Minibinder variants against a thioredoxin family protein from Maribellus

The target is a thioredoxin family protein from Maribellus, possibly one domain of it, with this sequence: MIVAKNEIVSAKLENLQNKYLLEILDNSFQFNPEMRLSTVYEDTLSFIDILSKEPKLIFYFSGLTCESCVQSELLRLKGKSKDIDSDNIILLVAYENIRSLFLMCRSNEVNYPAYIILEDSFGLNADAQHLPYYFVADDYLWMKDFFAIDQNTPEITDKYLEIIFSKYFQ

The starting design is a 70-residue minibinder: MSRSGRRYRRAARRWADRVAEDFGISEEEAIDPLEELLESRLGGSPLSPRARRIADEARRFLEEYERENR

A model of the two together, with the target as the first chain:
Amino acid sequence: MIVAKNEIVSAKLENLQNKYLLEILDNSFQFNPEMRLSTVYEDTLSFIDILSKEPKLIFYFSGLTCESCVQSELLRLKGKSKDIDSDNIILLVAYENIRSLFLMCRSNEVNYPAYIILEDSFGLNADAQHLPYYFVADDYLWMKDFFAIDQNTPEITDKYLEIIFSKYFQ
Amino acid sequence: MSRSGRRYRRAARRWADRVAEDFGISEEEAIDPLEELLESRLGGSPLSPRARRIADEARRFLEEYERENR
């Protein structure tokens, strides 16, 4: 009888539906070039300053993102990016303060450029749900290849990263 | 969660209910087509008939959602 397992099936279905809709809705977005960022050394800059004509893969998360989810994804990203120039990958984090970013980077041995957003968020639908995500950006400032991360489907995340690295960084 | 986030989730739930009701499939039966849709967005693979029908309903739903929340 499948009724006894409805709660597990319902939760998985809701996650997949949510991810599908978000990846359509949030994939149409123009960035504010003047969004204020900070480094761990307290240098402030604008979002356009971290971009170039070369595409960047951006991993975004916030202080409300589950810590184990972030750690698992950083491990996945490290494993998938061994042959990729670390300057092609950027961590963009909505933390309350720079010290939290520094500690996260040190404890996870992060070697990508990492910045704290000095504003609340981009205002995406995924942001209203405090979800982590990937996207690609360059100095045209349009969202490309938005991907809402769901840790219950890690095989899809692996495929996304493989496709992105092949598409932009080969 | 913000007010717009709660509005979005209620609307997405209405989409899920409509898919289950209109196509006569259980929630369990919808999982494989949705995973197919997610993977198709990455690689552009052809969709099965069931996944295509679910995608068509999602597009219709999103058009309605955006119209109602302008």
């Amino acid at each position: 009888m499948i009724v006894a397992k409805n709660e597990i099936v319902s939760a998985k279905l809701e996650n997949l539906q949510n991810k599908y809709l978000l990846e359509i809705l949030d994939n149409s977005f123009q960035f504010n070039p003047e969004m204020r960022l900070s480094t761990v050394y307290e240098d402030t800059l604008s979002f356009i300053d971290i971009l170039s004509k070369e595409p960047k893969l951006i991993f975004y998360f916030s202080g409300l993102t589950c810590e184990s989810c972030v750690q698992s994804e950083l491990l996945r990203l490290k494993g998938k990016s061994k042959d990729i120039d670390s300057d092609n990958i950027i961590l963009l984090v909505a933390y309350e303060n720079i010290r939290s970013l520094f500690l996260m980077c040190r404890s996870n041995e992060v070697n990508y450029p990492a910045y704290i957003i000095l504003e609340d968020s981009f205002g995406l639908n995924a942001d209203a749900q405090h979800l982590p995500y990937y996207f690609v950006a360059d100095d045209y400032l349009w969202m490309k290849d938005f991907f809402a991360i769901d840790q219950n489907t890690p095989e899809i995340t692996d495929k996304y990263l493989e496709i992105i690295f092949s598409k932009y960084f080969q | 969660m913000s007010r717009s986030g709660r509005r979005y989730r209620r609307a997405a739930r209405r989409w899920a209910d409509r898919v289950a009701e209109d196509f006569g499939i259980s929630e369990e039966e919808a999982i494989d087509p949705l995973e197919e849709l997610l993977e198709s967005r990455l690689g552009g693979s052809p969709l099965s008939p069931r996944a295509r029908r679910i995608a068509d309903e999602a597009r219709r739903f999103l058009e309605e959602y955006e119209r109602e929340n302008r």

All structures and binding effects described here, however plausible, are computed rather than measured.

The first variant changes the binder's Trp15 to Met and Ala55 to Leu, and is predicted to be severely damaging relative to its parent, the starting design. Trp15 lies against the target's Gln17 and Leu21, while Ala55 only grazes the target's Tyr20. The variant cannot be placed reliably on the target. Losing the broad indole ring or crowding position 55 could be responsible, and neither mutation is kept.

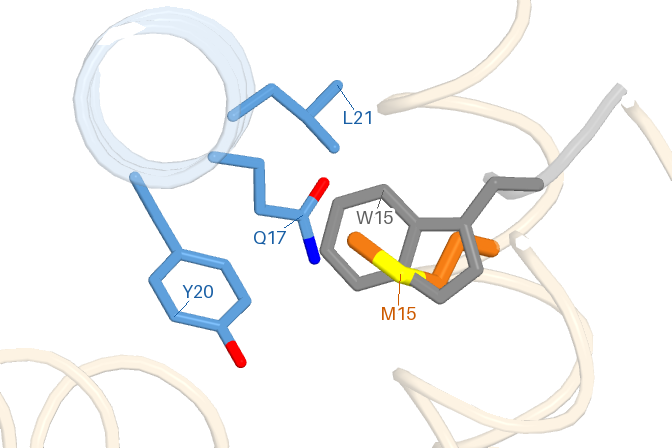
Trp15 to Met beside the target's Gln17, Tyr20 and Leu21, with the old side chain gray, the new one orange and target residues blue. Each close-up shows one of several predicted models, with close polar atoms joined by dashes; only those that persist from model to model count as bonds in the text.

Arg9 to Asn with Glu39 to Asp comes out behind in the prediction. Arg9, in the first helix, hydrogen bonds to the target's Gln129, whereas the shorter Asn makes no lasting contact. Asp39 gains a salt bridge to the target's Lys159, which evidently is not enough to put the pair ahead. The parent stays.

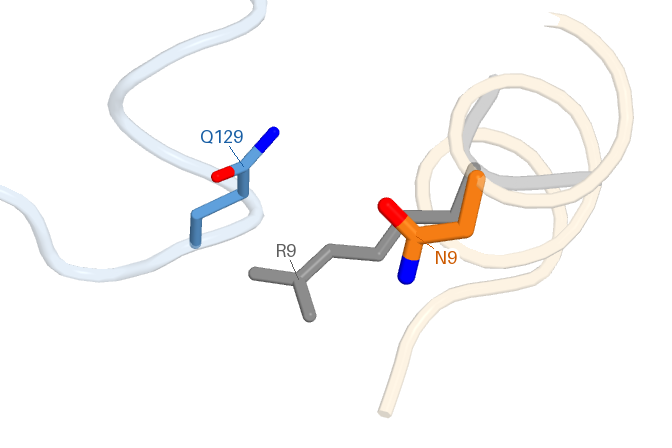
Arg9 to Asn, shown with the target's Gln129.

Leu34 to Tyr and Leu42 to Ile, both in the second helix, are together predicted to be advantageous. Tyr34 keeps the leucine's contacts with the target's Leu13, Leu16 and Gln17, reaches Tyr20 and hydrogen bonds to Gln17, as suits a ring with a polar tip. Ile42 stays on the target's Tyr160 and Ile163 but trades Phe147 and Lys159 for Asp145 and Ile164, and its backbone hydrogen bonds to Lys167. The whole binder shifts, so the gain may lie in the new fit as much as in either side chain. This variant becomes the parent.

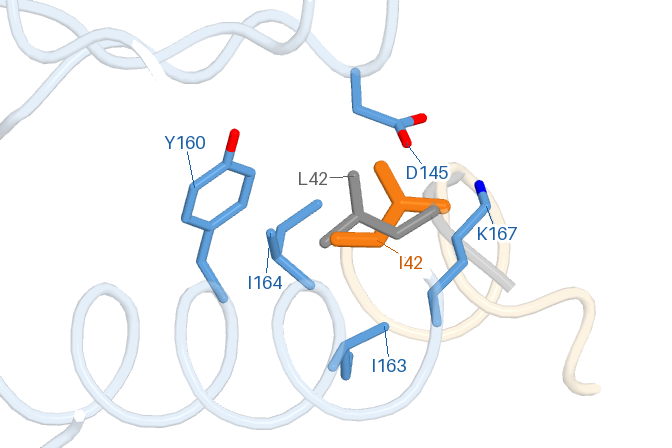
Leu42 to Ile among the target's Asp145, Tyr160, Ile163, Ile164 and Lys167, with the old binder laid onto the new pose.

Combining Arg9 to Tyr with Ala12 to Trp is predicted to be neutral. In the shifted pose, Arg9 forms a salt bridge with the target's Glu14 and a hydrogen bond with Asn15, and Tyr9 loses both. Trp12, however, covers the target's Glu14, Asn18 and Leu21, where alanine hardly made contact. The new packing may offset the lost polar bonds. Neither is carried forward.

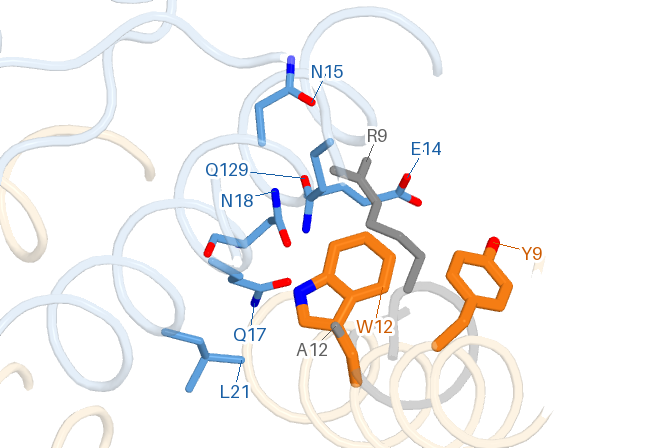
Ala12 to Trp and Arg9 to Tyr near the target's Glu14, Asn15, Gln17, Asn18, Leu21 and Gln129.

A variant carrying Ile42 to Thr and Leu62 to Glu is expected to be a much weaker binder, and is dropped. No dependable bound structure emerges. Thr is smaller and more polar than the isoleucine that meets the target's Tyr160, Ile163 and Ile164. Glu, in the third helix, brings a charge toward the target's Leu21, Ile24 and Leu25. Either could be costly against such nonpolar surfaces.

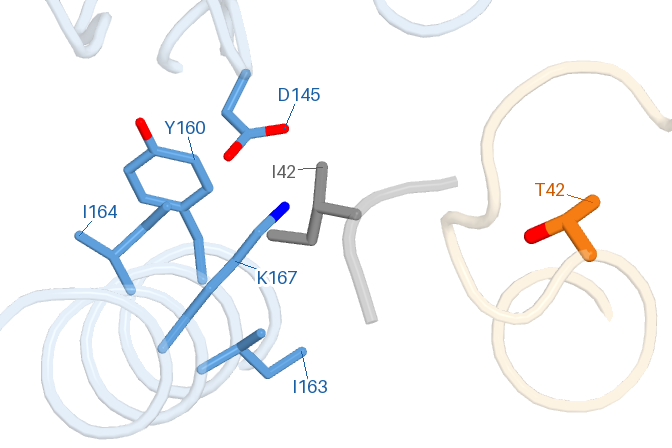
Ile42 to Thr by the target's Asp145, Tyr160, Ile163, Ile164 and Lys167, with the variant laid onto the parent's pose.

Arg13 to Leu plus Ala16 to Ser is predicted to be tolerated, with no real gain. Leu13 of the binder gives up a salt bridge to the target's Glu14, while Ser16 hydrogen bonds to the target's Gln17, which the alanine did through its backbone. That salt bridge seems dispensable here, perhaps because Arg9 also pairs with Glu14. The parent is unchanged.

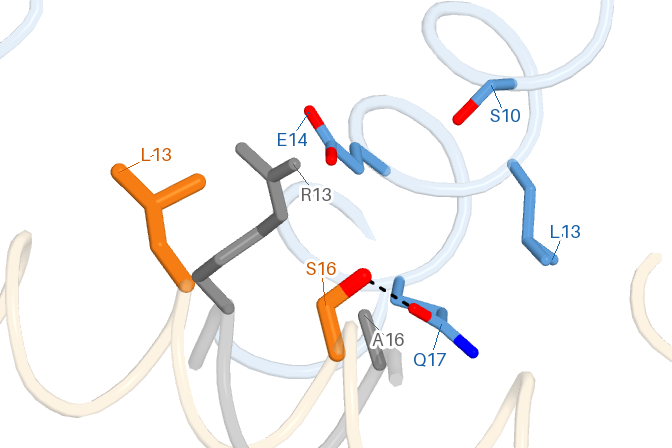
Ala16 to Ser and Arg13 to Leu opposite the target's Ser10, Leu13, Glu14 and Gln17.

With Met1 to Gln and Asp17 to Gln, predicted binding stays about level. The binder's first residue rests on the target's Gln129 in either form, and position 17 goes from brushing the target's Ser10 to lying against Val9. These look like peripheral contacts, and the mutations are not retained.

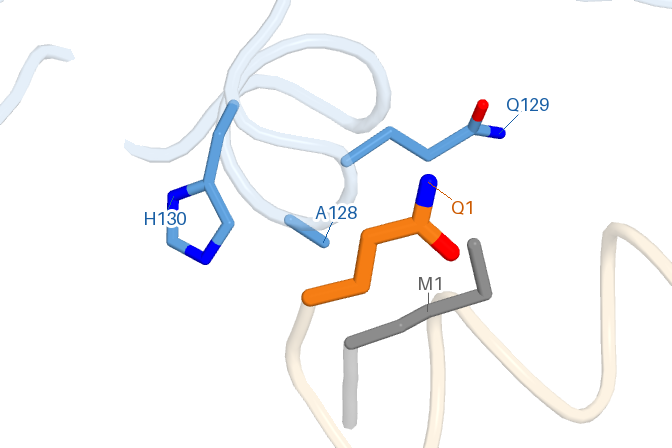
Met1 to Gln next to the target's Ala128, Gln129 and His130.

Asp17 to Ser, on its own, is predicted to be neutral. Serine only skims the target's Val9, much as aspartate skimmed Ser10. With Asp, Gln and Ser faring alike, this position appears to need no particular charge or length. Asp17 stays.

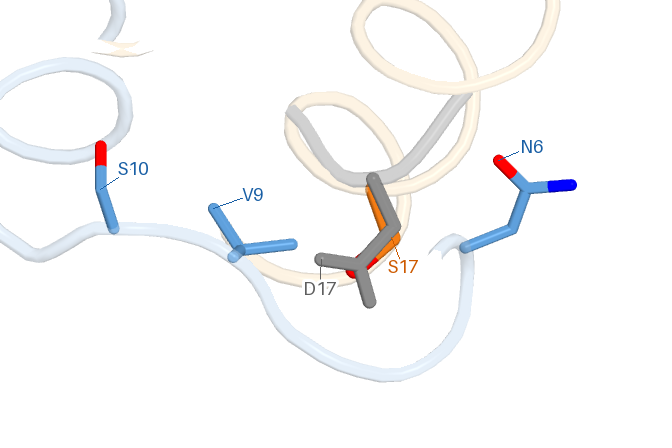
Asp17 to Ser near the target's Asn6, Val9 and Ser10.

Leu38 to Gly together with Arg41 to Asn is predicted to be strongly deleterious, and yields no trustworthy complex. In the parent, Leu38 sits against the target's Phe147, Lys159 and Tyr160, while Arg41 forms a salt bridge with Glu23 and hydrogen bonds to the backbone of Phe146. Glycine removes the packing and tends to loosen a helix, and Asn lacks arginine's reach and charge. Their shares cannot be separated, and both are discarded.

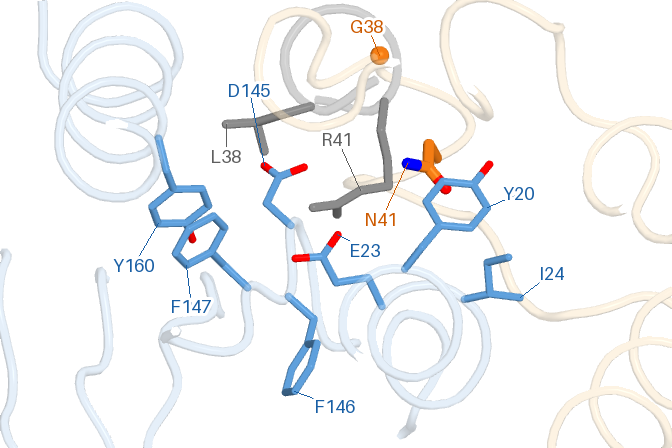
Arg41 to Asn and Leu38 to Gly with the target's Tyr20, Glu23, Ile24, Asp145, Phe146, Phe147 and Tyr160.

The pairing of Tyr8 to Phe with Glu27 to Leu comes out ahead in the prediction. Phe8 keeps the target's Leu21 and Leu25 and adds Leu22, an oily patch that plausibly suits a ring without a hydroxyl. Leu27 gives up the glutamate's contact with the target's Lys12 and only just reaches Val9 and Leu13. The contacts point toward Phe8, though it is not tested alone. Both enter the parent.

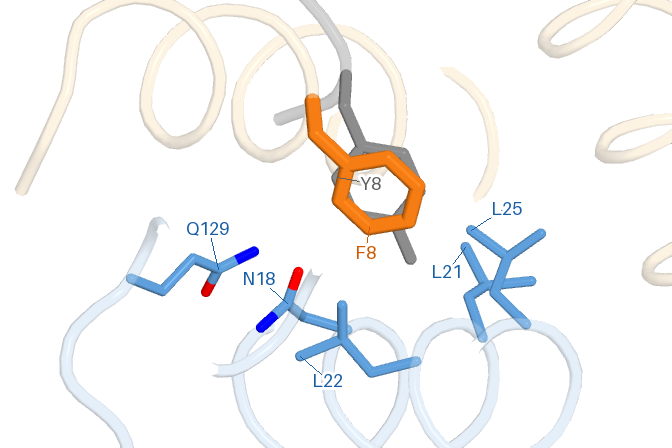
Tyr8 to Phe with the target's Asn18, Leu21, Leu22, Leu25 and Gln129.

Changing Leu37 to Tyr and Arg41 to Met gives what is expected to be a weaker binder. Tyr37 extends from the target's Tyr20 to Ile24, but the uncharged Met41 loses the bonds to the target's Glu23 and Phe146, and the binder's Tyr34 lets go of the target's Gln17. Both variants lacking Arg41 fall behind, which suggests that its polar bonds matter, although each carries another mutation. The parent stands.

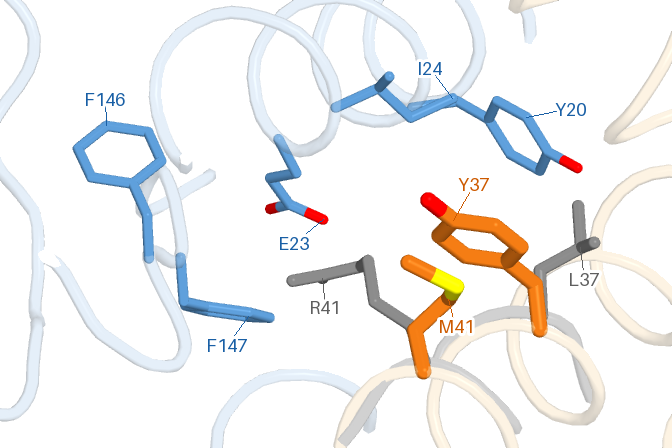
Arg41 to Met and Leu37 to Tyr beside the target's Tyr20, Glu23, Ile24, Phe146 and Phe147.

Tyr34 to His with Ala58 to Gln falls far behind in the prediction. His34 still hydrogen bonds to the target's Gln17 but loses its packing on Gln17 and Tyr20. Gln58 adds its own hydrogen bond to that Gln17 and reaches the target's Leu21, while the binder's Trp15 comes off Leu21. Hydrogen bonds apparently do not make up for disturbed aromatic packing here. Neither mutation is adopted.

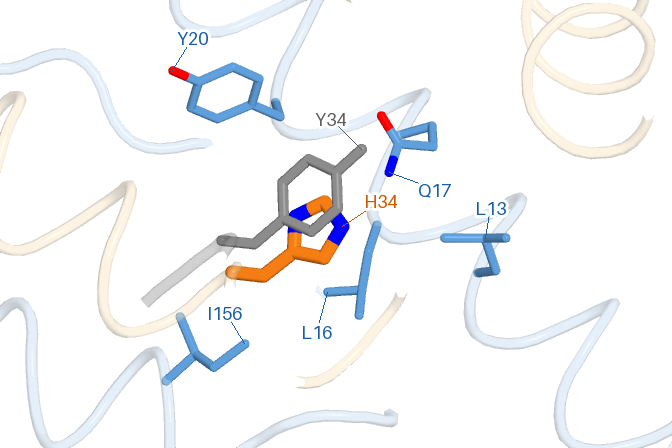
Tyr34 to His against the target's Leu13, Leu16, Gln17, Tyr20 and Ile156.

Leu27 to Gln and Leu38 to Met are jointly predicted to be beneficial. Gln27 settles against the target's Ser10 and Leu13. Met38 retains the target's Phe147, Lys159 and Tyr160 and adds Ile156 and Ile163, probably because its long, flexible chain follows this largely hydrophobic surface more closely. The binder's Ile31 and Tyr34 also gain contact with the target's Leu13. Either mutation may contribute, and the variant is the new parent.

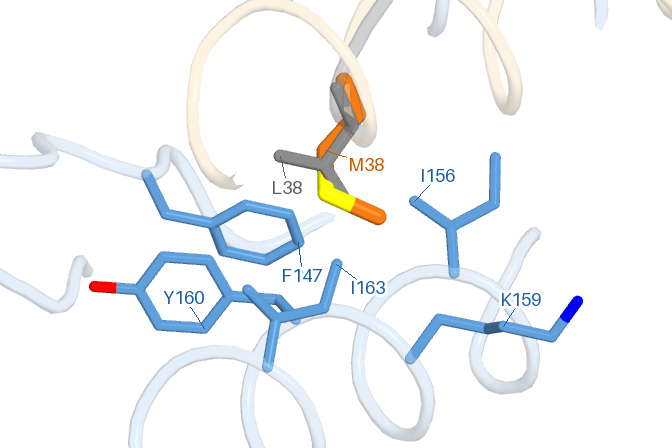
Leu38 to Met among the target's Phe147, Ile156, Lys159, Tyr160 and Ile163.

Tyr34 to Trp alongside Glu39 to Arg is predicted to be damaging. Trp34 touches the same target residues as tyrosine, and Arg39 lies on the target's Ile163 as glutamate did, so their own contacts do not explain the result. The binder's Ala30 and Ile31 lose the target's Leu13, perhaps displaced by the larger ring, and Arg39 may be unwelcome near the target's Lys159. The parent is kept.

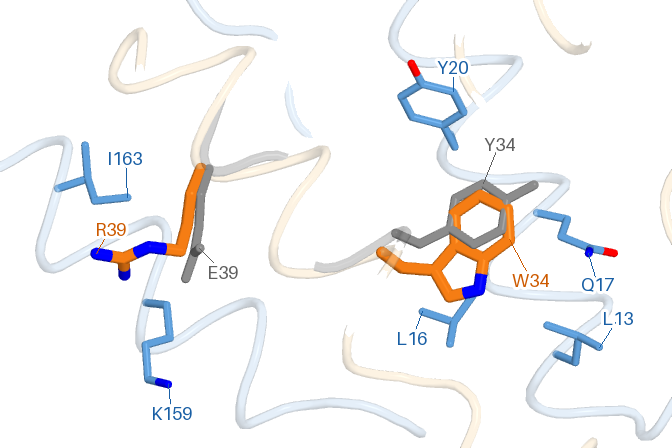
Tyr34 to Trp and Glu39 to Arg with the target's Leu13, Leu16, Gln17, Tyr20, Lys159 and Ile163.

Ala16 to Phe and Glu35 to Lys leave predicted binding essentially unchanged. Phe16 adds the target's Leu21 to its contact with Gln17, and Lys35 adds the target's Lys159 to Ile156. Meanwhile the binder's Phe8 loses the target's Leu22, and Ile31 loses Leu13. Gains and losses may cancel, and neither mutation is taken up.

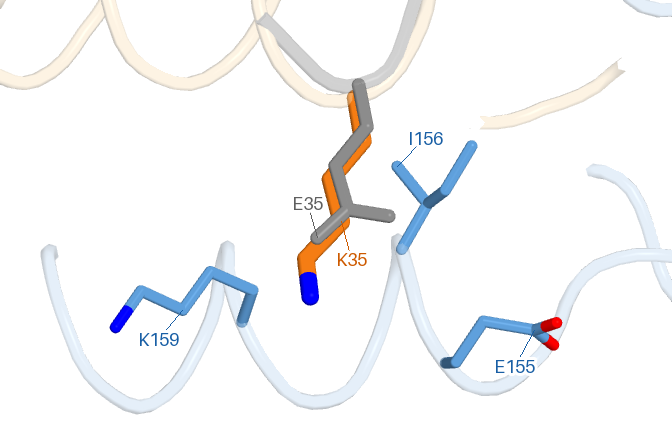
Glu35 to Lys near the target's Glu155, Ile156 and Lys159.

The single mutation Leu62 to Pro is expected to give a stronger binder, and is kept. Proline holds on to the target's Leu25 but leaves Leu21 and Ile24. The binder's Phe61 now meets that Leu25 and Phe8 reaches the target's Asn125, while the binder's Glu66 loses Leu25. Proline usually disrupts a helix and might reshape the end of the third one favorably, but the contacts do not clearly account for the gain.

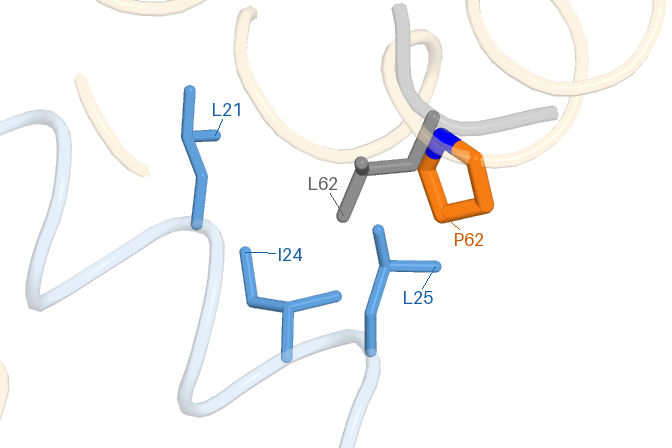
Leu62 to Pro beside the target's Leu21, Ile24 and Leu25.

The best design overall carries Phe8, Gln27, Tyr34, Met38, Ile42 and Pro62. It is predicted to bind far better than the start, with a confidently modelled interface, and has this sequence: MSRSGRRFRRAARRWADRVAEDFGISQEEAIDPYEELMESRIGGSPLSPRARRIADEARRFPEEYERENR

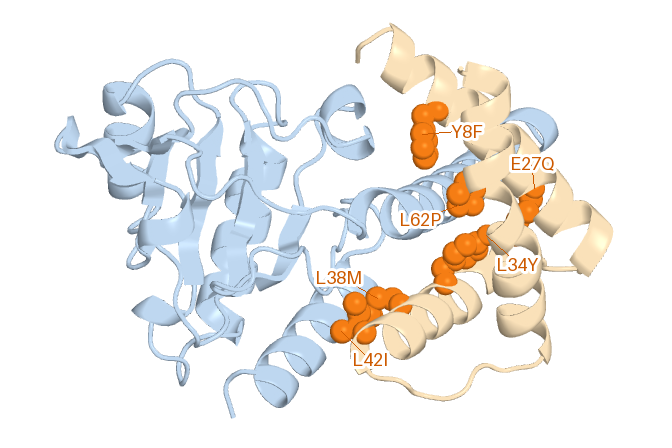
The whole final complex, with the target pale blue, the binder pale orange and side chains that differ from the start as orange spheres.

For this target, the predictions favor hydrophobic coverage of the helical face from Leu13 to Leu25 and of the neighboring patch formed by Phe147, Ile156, Tyr160 and Ile163. On the helical face, they favor Tyr at binder position 34, spanning the target's Leu13 to Tyr20, and aromatic rings at binder positions 8 and 15 around the target's Leu21. On the patch, they favor a long, flexible nonpolar residue such as Met at binder position 38 and a branched one such as Ile at 42. Arg41, bonded to the target's Glu23 and Phe146 backbone, looks like the polar contact most worth keeping. Binder position 62 does better with Pro than Leu, for unclear reasons, while positions 1, 13, 16, 17 and 35 appear permissive.

The predictions argue against shrinking or adding polarity at 38 and 42, replacing Trp15 or Arg41, putting His or Trp at 34, and placing a charge at 62. Each of these warnings rests on paired mutations, so it is less certain for any one residue than for the pair.